The target is a PqqD family protein from Sphingomonas sp.

Target sequence: MPLLGRPGTTREGRNRMLALSSRVVRAHEPLSTEVHGETIMMDSQLGRYVNLDGVATAIWRELAEPIDVATLCDRLQARYAGDSETIRRDVLAFAAQLIENGLVRELD

Starting nanobody, numbered sequentially along the chain: QVQLVESGGGLVQPGGSLRLSCAASGIGFIFSRHGWYRQAPGKQRELVARSGLLEQPGYADSVKGRFTISRDNDKSTVYLQMNSLKPEDTAVYYCNIFQLIGFEQGEGDSWGQGTQVTVSS

Modelled complex:
Amino acid sequence: MPLLGRPGTTREGRNRMLALSSRVVRAHEPLSTEVHGETIMMDSQLGRYVNLDGVATAIWRELAEPIDVATLCDRLQARYAGDSETIRRDVLAFAAQLIENGLVRELD
Amino acid sequence: QVQLVESGGGLVQPGGSLRLSCAASGIGFIFSRHGWYRQAPGKQRELVARSGLLEQPGYADSVKGRFTISRDNDKSTVYLQMNSLKPEDTAVYYCNIFQLIGFEQGEGDSWGQGTQVTVSS
Repeated sequence: MPLLGRPGTTREGRNRMLALSSRVVRAHEPLSTEVHGETIMMDSQLGRYVNLDGVATAIWRELAEPIDVATLCDRLQARYAGDSETIRRDVLAFAAQLIENGLVRELD
Repeated sequence: QVQLVESGGGLVQPGGSLRLSCAASGIGFIFSRHGWYRQAPGKQRELVARSGLLEQPGYADSVKGRFTISRDNDKSTVYLQMNSLKPEDTAVYYCNIFQLIGFEQGEGDSWGQGTQVTVSS
């Protein structure tokens, strides 16, 4: 069994393979506040503070309800300069990081 | 707990090129903003280049067209490509990464110790 002890063969490894068709949503609702378009939240389940800048806050707002990554990218492209490929790559990478850190979950 | 290590500085002649690297390490690393600042002796630290998630890079007027900021998310590394270097670019260069998750309020902003760039004939 060559896969024993390999990182990425778990459920976490599957989360790193997000696609534009993947549906994502906040994993839970931490106590939070917005100040000047940035978000400060206390996530008691993580035992951490989370500080979201303006772009990260905009993404977090969109994740209040389930959304596929392609639709999320389209909404962000309407607000931010950048080519479609860069936005897709960045959003996929950022969403995967949020899932890895327990802030976002992937739906079936 | 994020540690940032800058490298790639050194002595170079005017017109030369250098590529600075800033490698990040730490548990739970996420970043949405990153940048390069510089500080010449006797001067205040100034912004050189910055970028972030979904943002186009921004540059100080003095370096536009000569410097390029980039990143490699797989390596958790930020770069500054510096071309057509001038003596006025001589400074200690610092990287800055804003990490979204921390254990204390304000822990998301991380700075390296700096790398010296000297441009001299």

Every structure and every effect on binding described here is a computed prediction, not a measurement.

## Mutant 1

Leu100Tyr + Gly106Asp ranks worse than the starting design, our first baseline. In the binder's CDR3, Leu100 packs against target Leu52 and Phe94 and pairs its backbone with Asn51, which Gly106 only grazes. The mutant has no reliable pose, so whether tyrosine's bulk or aspartate's charge matters remains open.

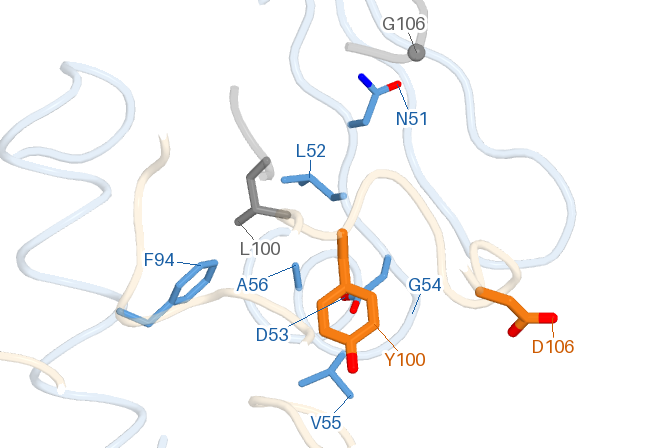
Leu100Tyr + Gly106Asp overlaid on the baseline pose near target Asn51, Leu52 and Phe94, with old side chains gray, new ones orange and target residues blue. Only one of the repeated predictions is pictured each time, with dashes for its possible hydrogen bonds; a bond that most other predictions lack is treated as absent in the text.

## Mutant 2

With Leu53Gln + Leu100Asn, predicted affinity is lower. Binder Leu53, in CDR2, lies against target Val55, Asp90 and Phe94, the last shared with binder Leu100. Polar amides probably cover this largely hydrophobic surface poorly, although the mutant's placement is uncertain.

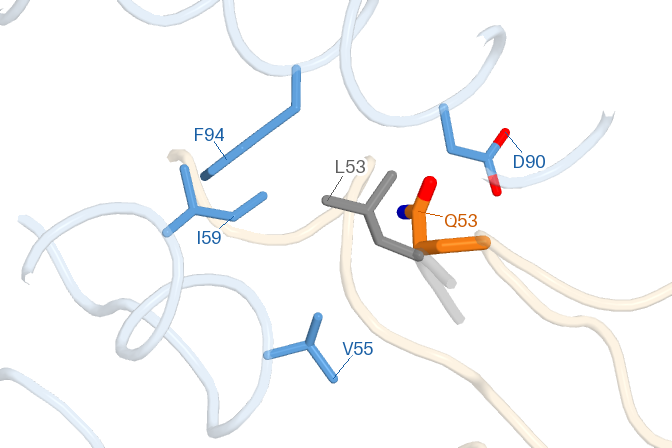
Leu53Gln near target Val55, Ile59, Asp90 and Phe94.

## Mutant 3

Ile30His + Phe98Ser + Phe103Asn gives a predicted loss. Binder Ile30, in CDR1, rests on target Phe94, Gln97 and Asn101, while CDR3's Phe98 and Phe103 meet target Asn51 and Arg48, respectively. All three become more polar, and without a trustworthy pose we cannot separate their effects.

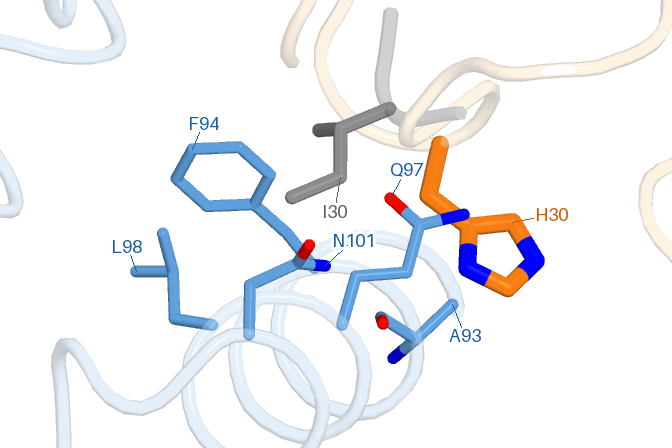
Ile30His overlaid on the baseline pose near target Phe94, Gln97 and Asn101.

## Mutant 4

Leu54Gly ranks worse. This CDR2 leucine nestles among target Val55, Leu76, Tyr80, Ile87 and Asp90, and its backbone hydrogen-bonds to Asp90. The mutant cannot be placed confidently, but glycine would presumably leave this pocket empty and loosen the loop.

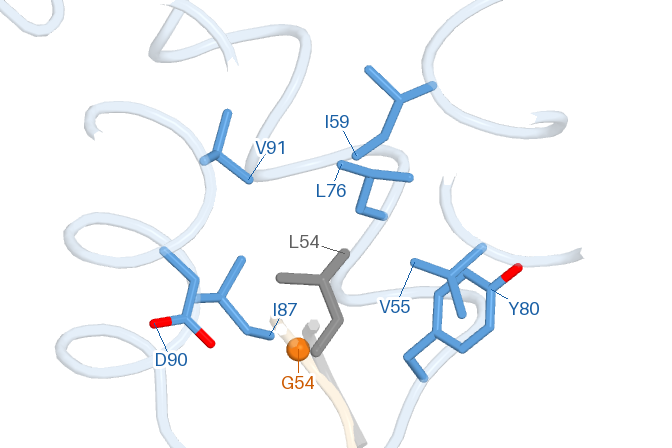
Leu54Gly overlaid on the baseline pose near target Val55, Leu76, Tyr80 and Ile87.

## Mutant 5

Predicted affinity is lower for Ile101Val. Binder Ile101, in CDR3, contacts target Arg48, Val50, Asn101 and Leu103. Valine is just one carbon smaller, yet no dependable pose emerges, suggesting that reach matters here.

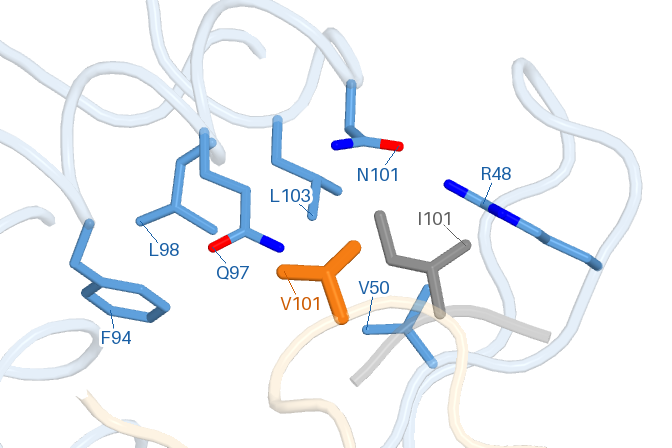
Ile101Val near target Arg48, Val50, Asn101 and Leu103.

## Mutant 6

Arg33Tyr + Phe103Gln + Gln105Trp is a predicted loss, so the starting design remains the baseline. Binder Arg33, in CDR1, forms a salt bridge with target Asp53, while CDR3's Phe103 and Gln105 lean on target Arg48 and Tyr49. The mutations remove a charge, replace a ring and add bulk, and the uncertain pose singles out none of them.

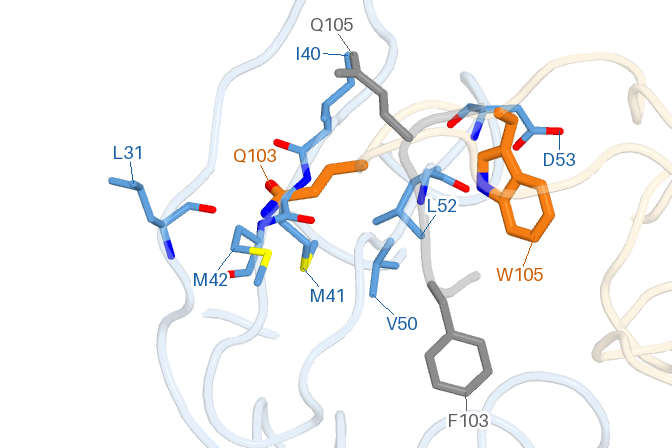
Phe103Gln + Gln105Trp overlaid on the baseline pose near target Val50, Asn51 and Leu52.

## Mutant 7

Phe31Val + Leu53Phe ranks far better and becomes the baseline. In CDR1, Phe31 only skims target Gln97, whereas the smaller valine settles against Ala93, Phe94 and Gln97. Binder Phe53 keeps leucine's contacts and also reaches target Ile59. Together they plausibly fit the target's helices more closely.

The pose also shifts. The backbones of binder Leu54 and Leu100 now hydrogen-bond to those of target Gly82 and Asp53, respectively, and binder Gln56 meets Gly82. Binder Ile101 leaves target Val50 and Leu103 and now sits among Leu52, Phe94, Gln97 and Leu98.

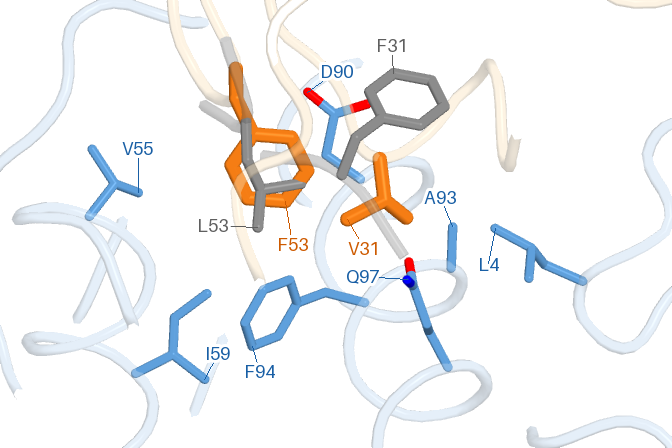
Phe31Val + Leu53Phe near target Val55, Ile59, Ala93, Phe94 and Gln97.

## Mutant 8

Ile101Leu brings a large predicted loss. Leucine retains target Gln97 and Leu98 but trades Leu52 and Phe94 for Asn101 and Leu103. Elsewhere, binder Gln56 moves from target Gly82 to Ala81. The two side chains are isomers, so shape, and with it access to Leu52 and Phe94, is the likely issue.

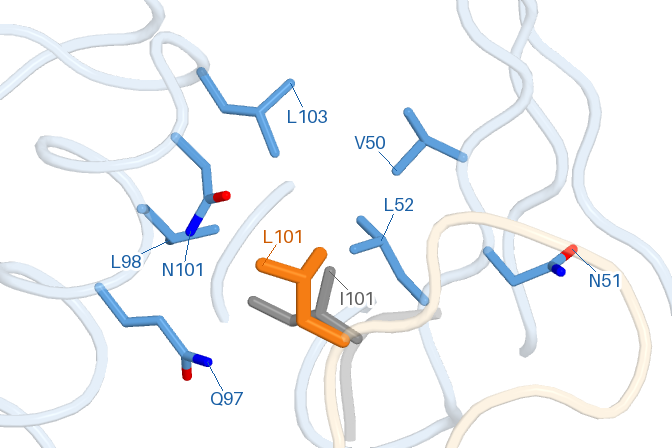
Ile101Leu near target Leu52, Gln97, Leu98, Asn101 and Leu103.

## Mutant 9

Predicted affinity is much higher with Ile30Asp, which is carried forward. Since the shift, binder Ile30 only brushes target Ala93, and aspartate makes similarly faint contact with Asp90 and Ala93. Binder Ile101 also loses target Gln97. These contacts do not explain the gain, though a polar residue may suit a position with so little packing.

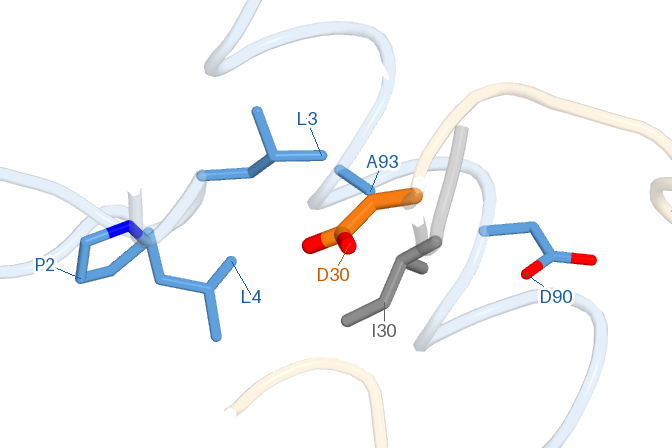
Ile30Asp near target Asp90 and Ala93.

## Mutant 10

Phe53His + Leu100Arg + Ile101Leu ranks far worse. In the baseline, binder Phe53 covers target Asp90 and Phe94, Leu100 covers Asp53 and Val55, and Ile101 covers Leu52, Phe94 and Leu98. No convincing pose survives. Ile101Leu already carries a predicted cost alone, so the effect of the two polar replacements is unknown.

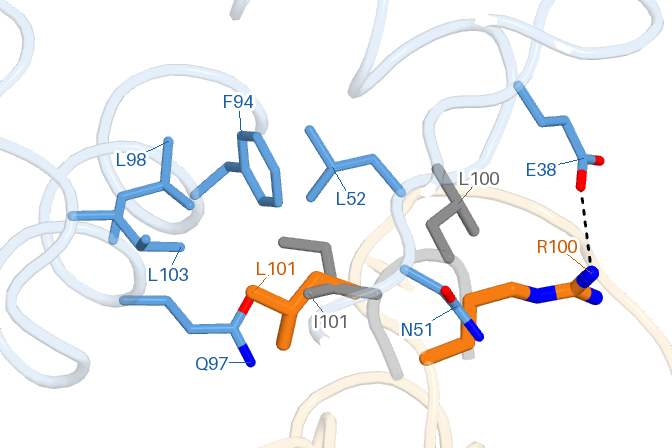
Leu100Arg + Ile101Leu near target Leu52, Phe94 and Leu98.

## Mutant 11

Ile101Met + Gly102Thr leaves predicted affinity about the same, and the baseline stays. Methionine keeps target Leu52, Phe94 and Leu98 and adds Val50 and Gln97. Binder Thr102 preserves glycine's backbone pairing with target Asn51, to which binder Glu104 gains a backbone hydrogen bond. The flexible methionine apparently reaches what Leu101 misses, although extra contacts bring no net benefit.

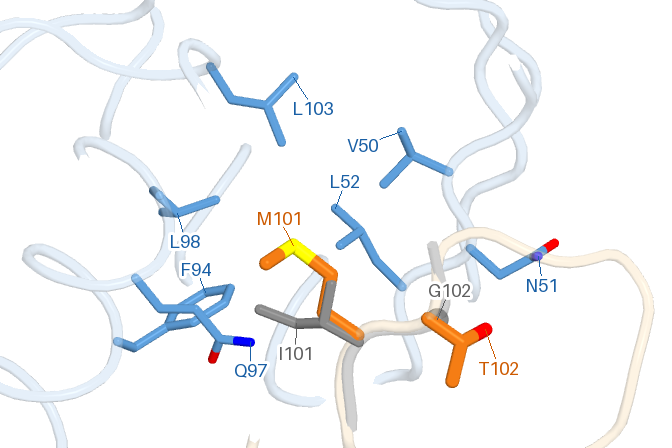
Ile101Met + Gly102Thr near target Asn51, Leu52, Phe94 and Leu98.

## Mutant 12

For Val31Ala + Phe53Tyr + Gly102Tyr, predicted affinity is much lower. Binder Ala31 keeps target Phe94 but loses Ala93 and Gln97. Binder Tyr53 exchanges target Phe94 for Val55 and hydrogen-bonds to the Asp90 backbone, while Tyr102 adds packing and a backbone hydrogen bond at Asn51. The new bonds may not repay the thinner coverage of the Phe94 helix, where binder Ile101 also loses Leu98.

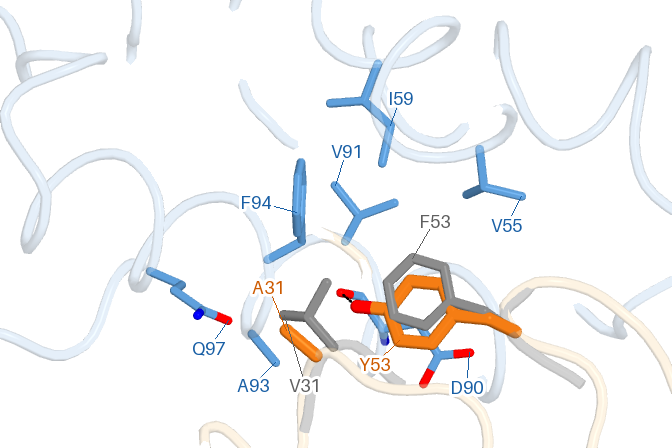
Val31Ala + Phe53Tyr near target Val55, Asp90, Ala93, Phe94 and Gln97.

## Mutant 13

Arg33Asp + Glu55Ser + Gly102Thr gives a predicted gain and becomes the baseline. Binder Asp33 gives up the salt bridge to target Asp53 and has no stable contact, so that bridge seems dispensable. In CDR2, Ser55, like glutamate, only skirts target Ala81, Gly82 and Thr86. Binder Thr102 keeps the backbone pairing with target Asn51, and Glu104 again bonds to Asn51. Both features also appear in mutant 11, which ranks level with its baseline, so the source of the gain is unclear.

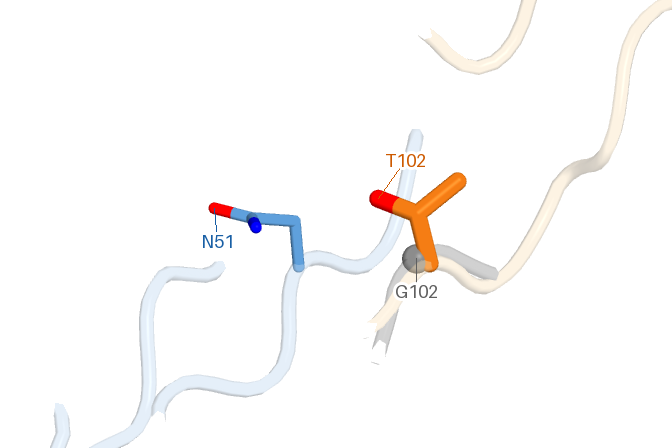
Gly102Thr beside target Asn51.

## Mutant 14

Gly28Asp + Ile101Ala ranks far worse. In CDR1, Asp28 turns a glancing contact with target Gln97 into a hydrogen bond. Alanine, however, hardly reaches target Leu52 and Phe94 and misses Leu98, while binder Gln56 loses target Asp83 and Thr86. An underfilled site at binder position 101 would agree with the earlier mutants, though this pair does not isolate it.

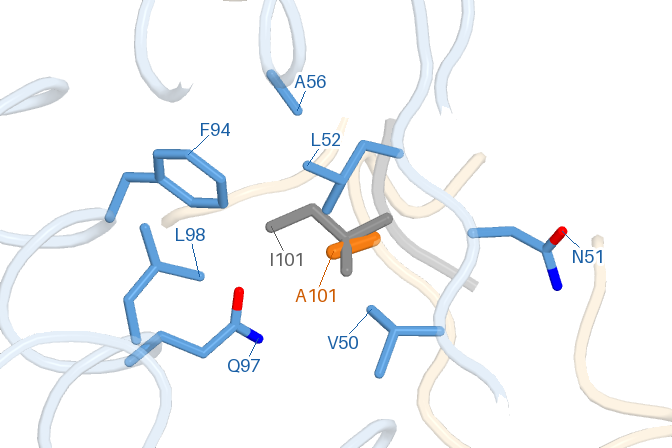
Ile101Ala near target Leu52, Phe94 and Leu98.

## Mutant 15

A large predicted loss follows Leu54Gln + Ser55Asp + Glu104Phe. Binder Leu54 fills the pocket by target Leu76 and Ile87, Ser55 sits at the rim, and Glu104 uses its backbone to bond with target Tyr49 and Asn51. The mutant's pose is unreliable. Burying a polar amide in the leucine's pocket is one plausible cause.

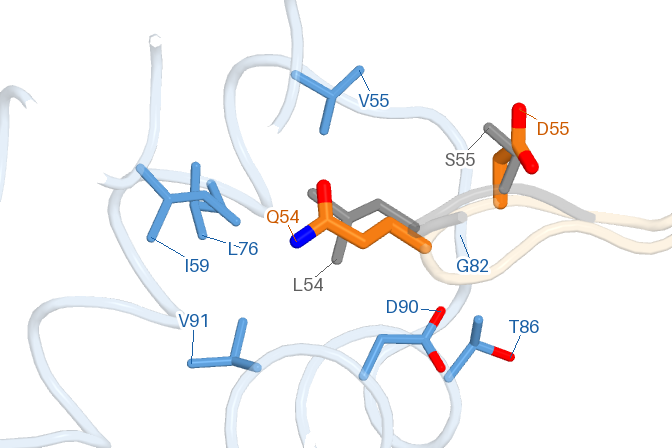
Leu54Gln + Ser55Asp overlaid on the baseline pose near target Val55, Leu76, Gly82 and Thr86.

## Mutant 16

Leu54Phe + Gln56Trp has much lower predicted affinity. Phenylalanine keeps leucine's contacts and adds target Ile59 and Val91. Tryptophan gives up glutamine's hydrogen bonds to target Thr86 and the Asp83 backbone, bonding to the Ala81 backbone instead. In CDR3, Glu104 loses its bonds to target Tyr49 and Asn51. The extra bulk in CDR2 may disturb the fit across the interface, but either mutation could be responsible.

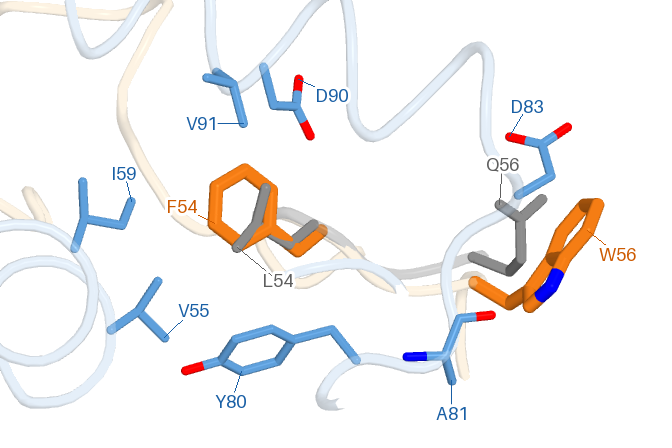
Leu54Phe + Gln56Trp near target Ile59, Ala81, Asp83 and Val91.

## The final design and its interface

The best design is mutant 13, carrying Ile30Asp + Phe31Val + Arg33Asp + Leu53Phe + Glu55Ser + Gly102Thr. It ranks far better than the start, and its interface is predicted with confidence.

Final sequence: QVQLVESGGGLVQPGGSLRLSCAASGIGFDVSDHGWYRQAPGKQRELVARSGFLSQPGYADSVKGRFTISRDNDKSTVYLQMNSLKPEDTAVYYCNIFQLITFEQGEGDSWGQGTQVTVSS

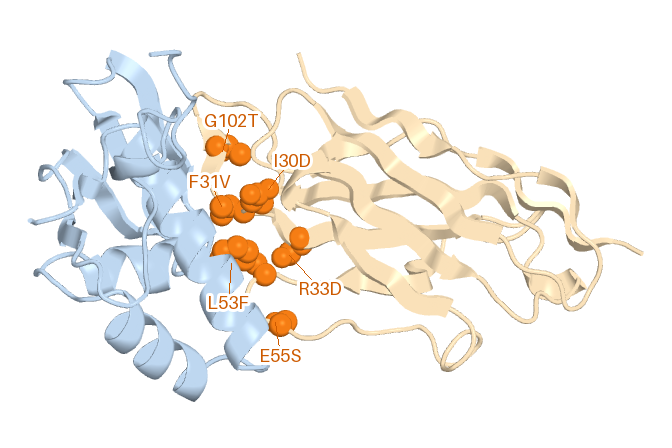
The whole final complex, with the target pale blue, the binder pale orange and side chains that differ from the start as orange spheres.

The predictions favor closely fitted hydrophobic side chains around target Phe94: valine at binder position 31, phenylalanine at 53 and isoleucine at 101, where methionine appears tolerable. They favor leucine at binder 54 for the pocket of target Val55, Leu76, Tyr80 and Ile87, and leucine at binder 100 against Val55.

Polar contacts frame this core. The backbones of binder residues 100, 102 and 104 pair with target Asp53, Asn51 and Tyr49, and binder Phe103 rests on target Arg48, Val50 and Asn101. Binder Gln56 hydrogen-bonds to target Asp83 and Thr86, and framework Arg71 forms a salt bridge with target Asp90. Aspartate is favored at the peripheral binder position 30.

The predictions disfavor shortening binder Ile101, swapping it for leucine or emptying the Leu54 pocket. On the weaker evidence of combined mutations, they also disfavor polar side chains in the core and extra bulk at binder 54 and 56, even when new contacts appear.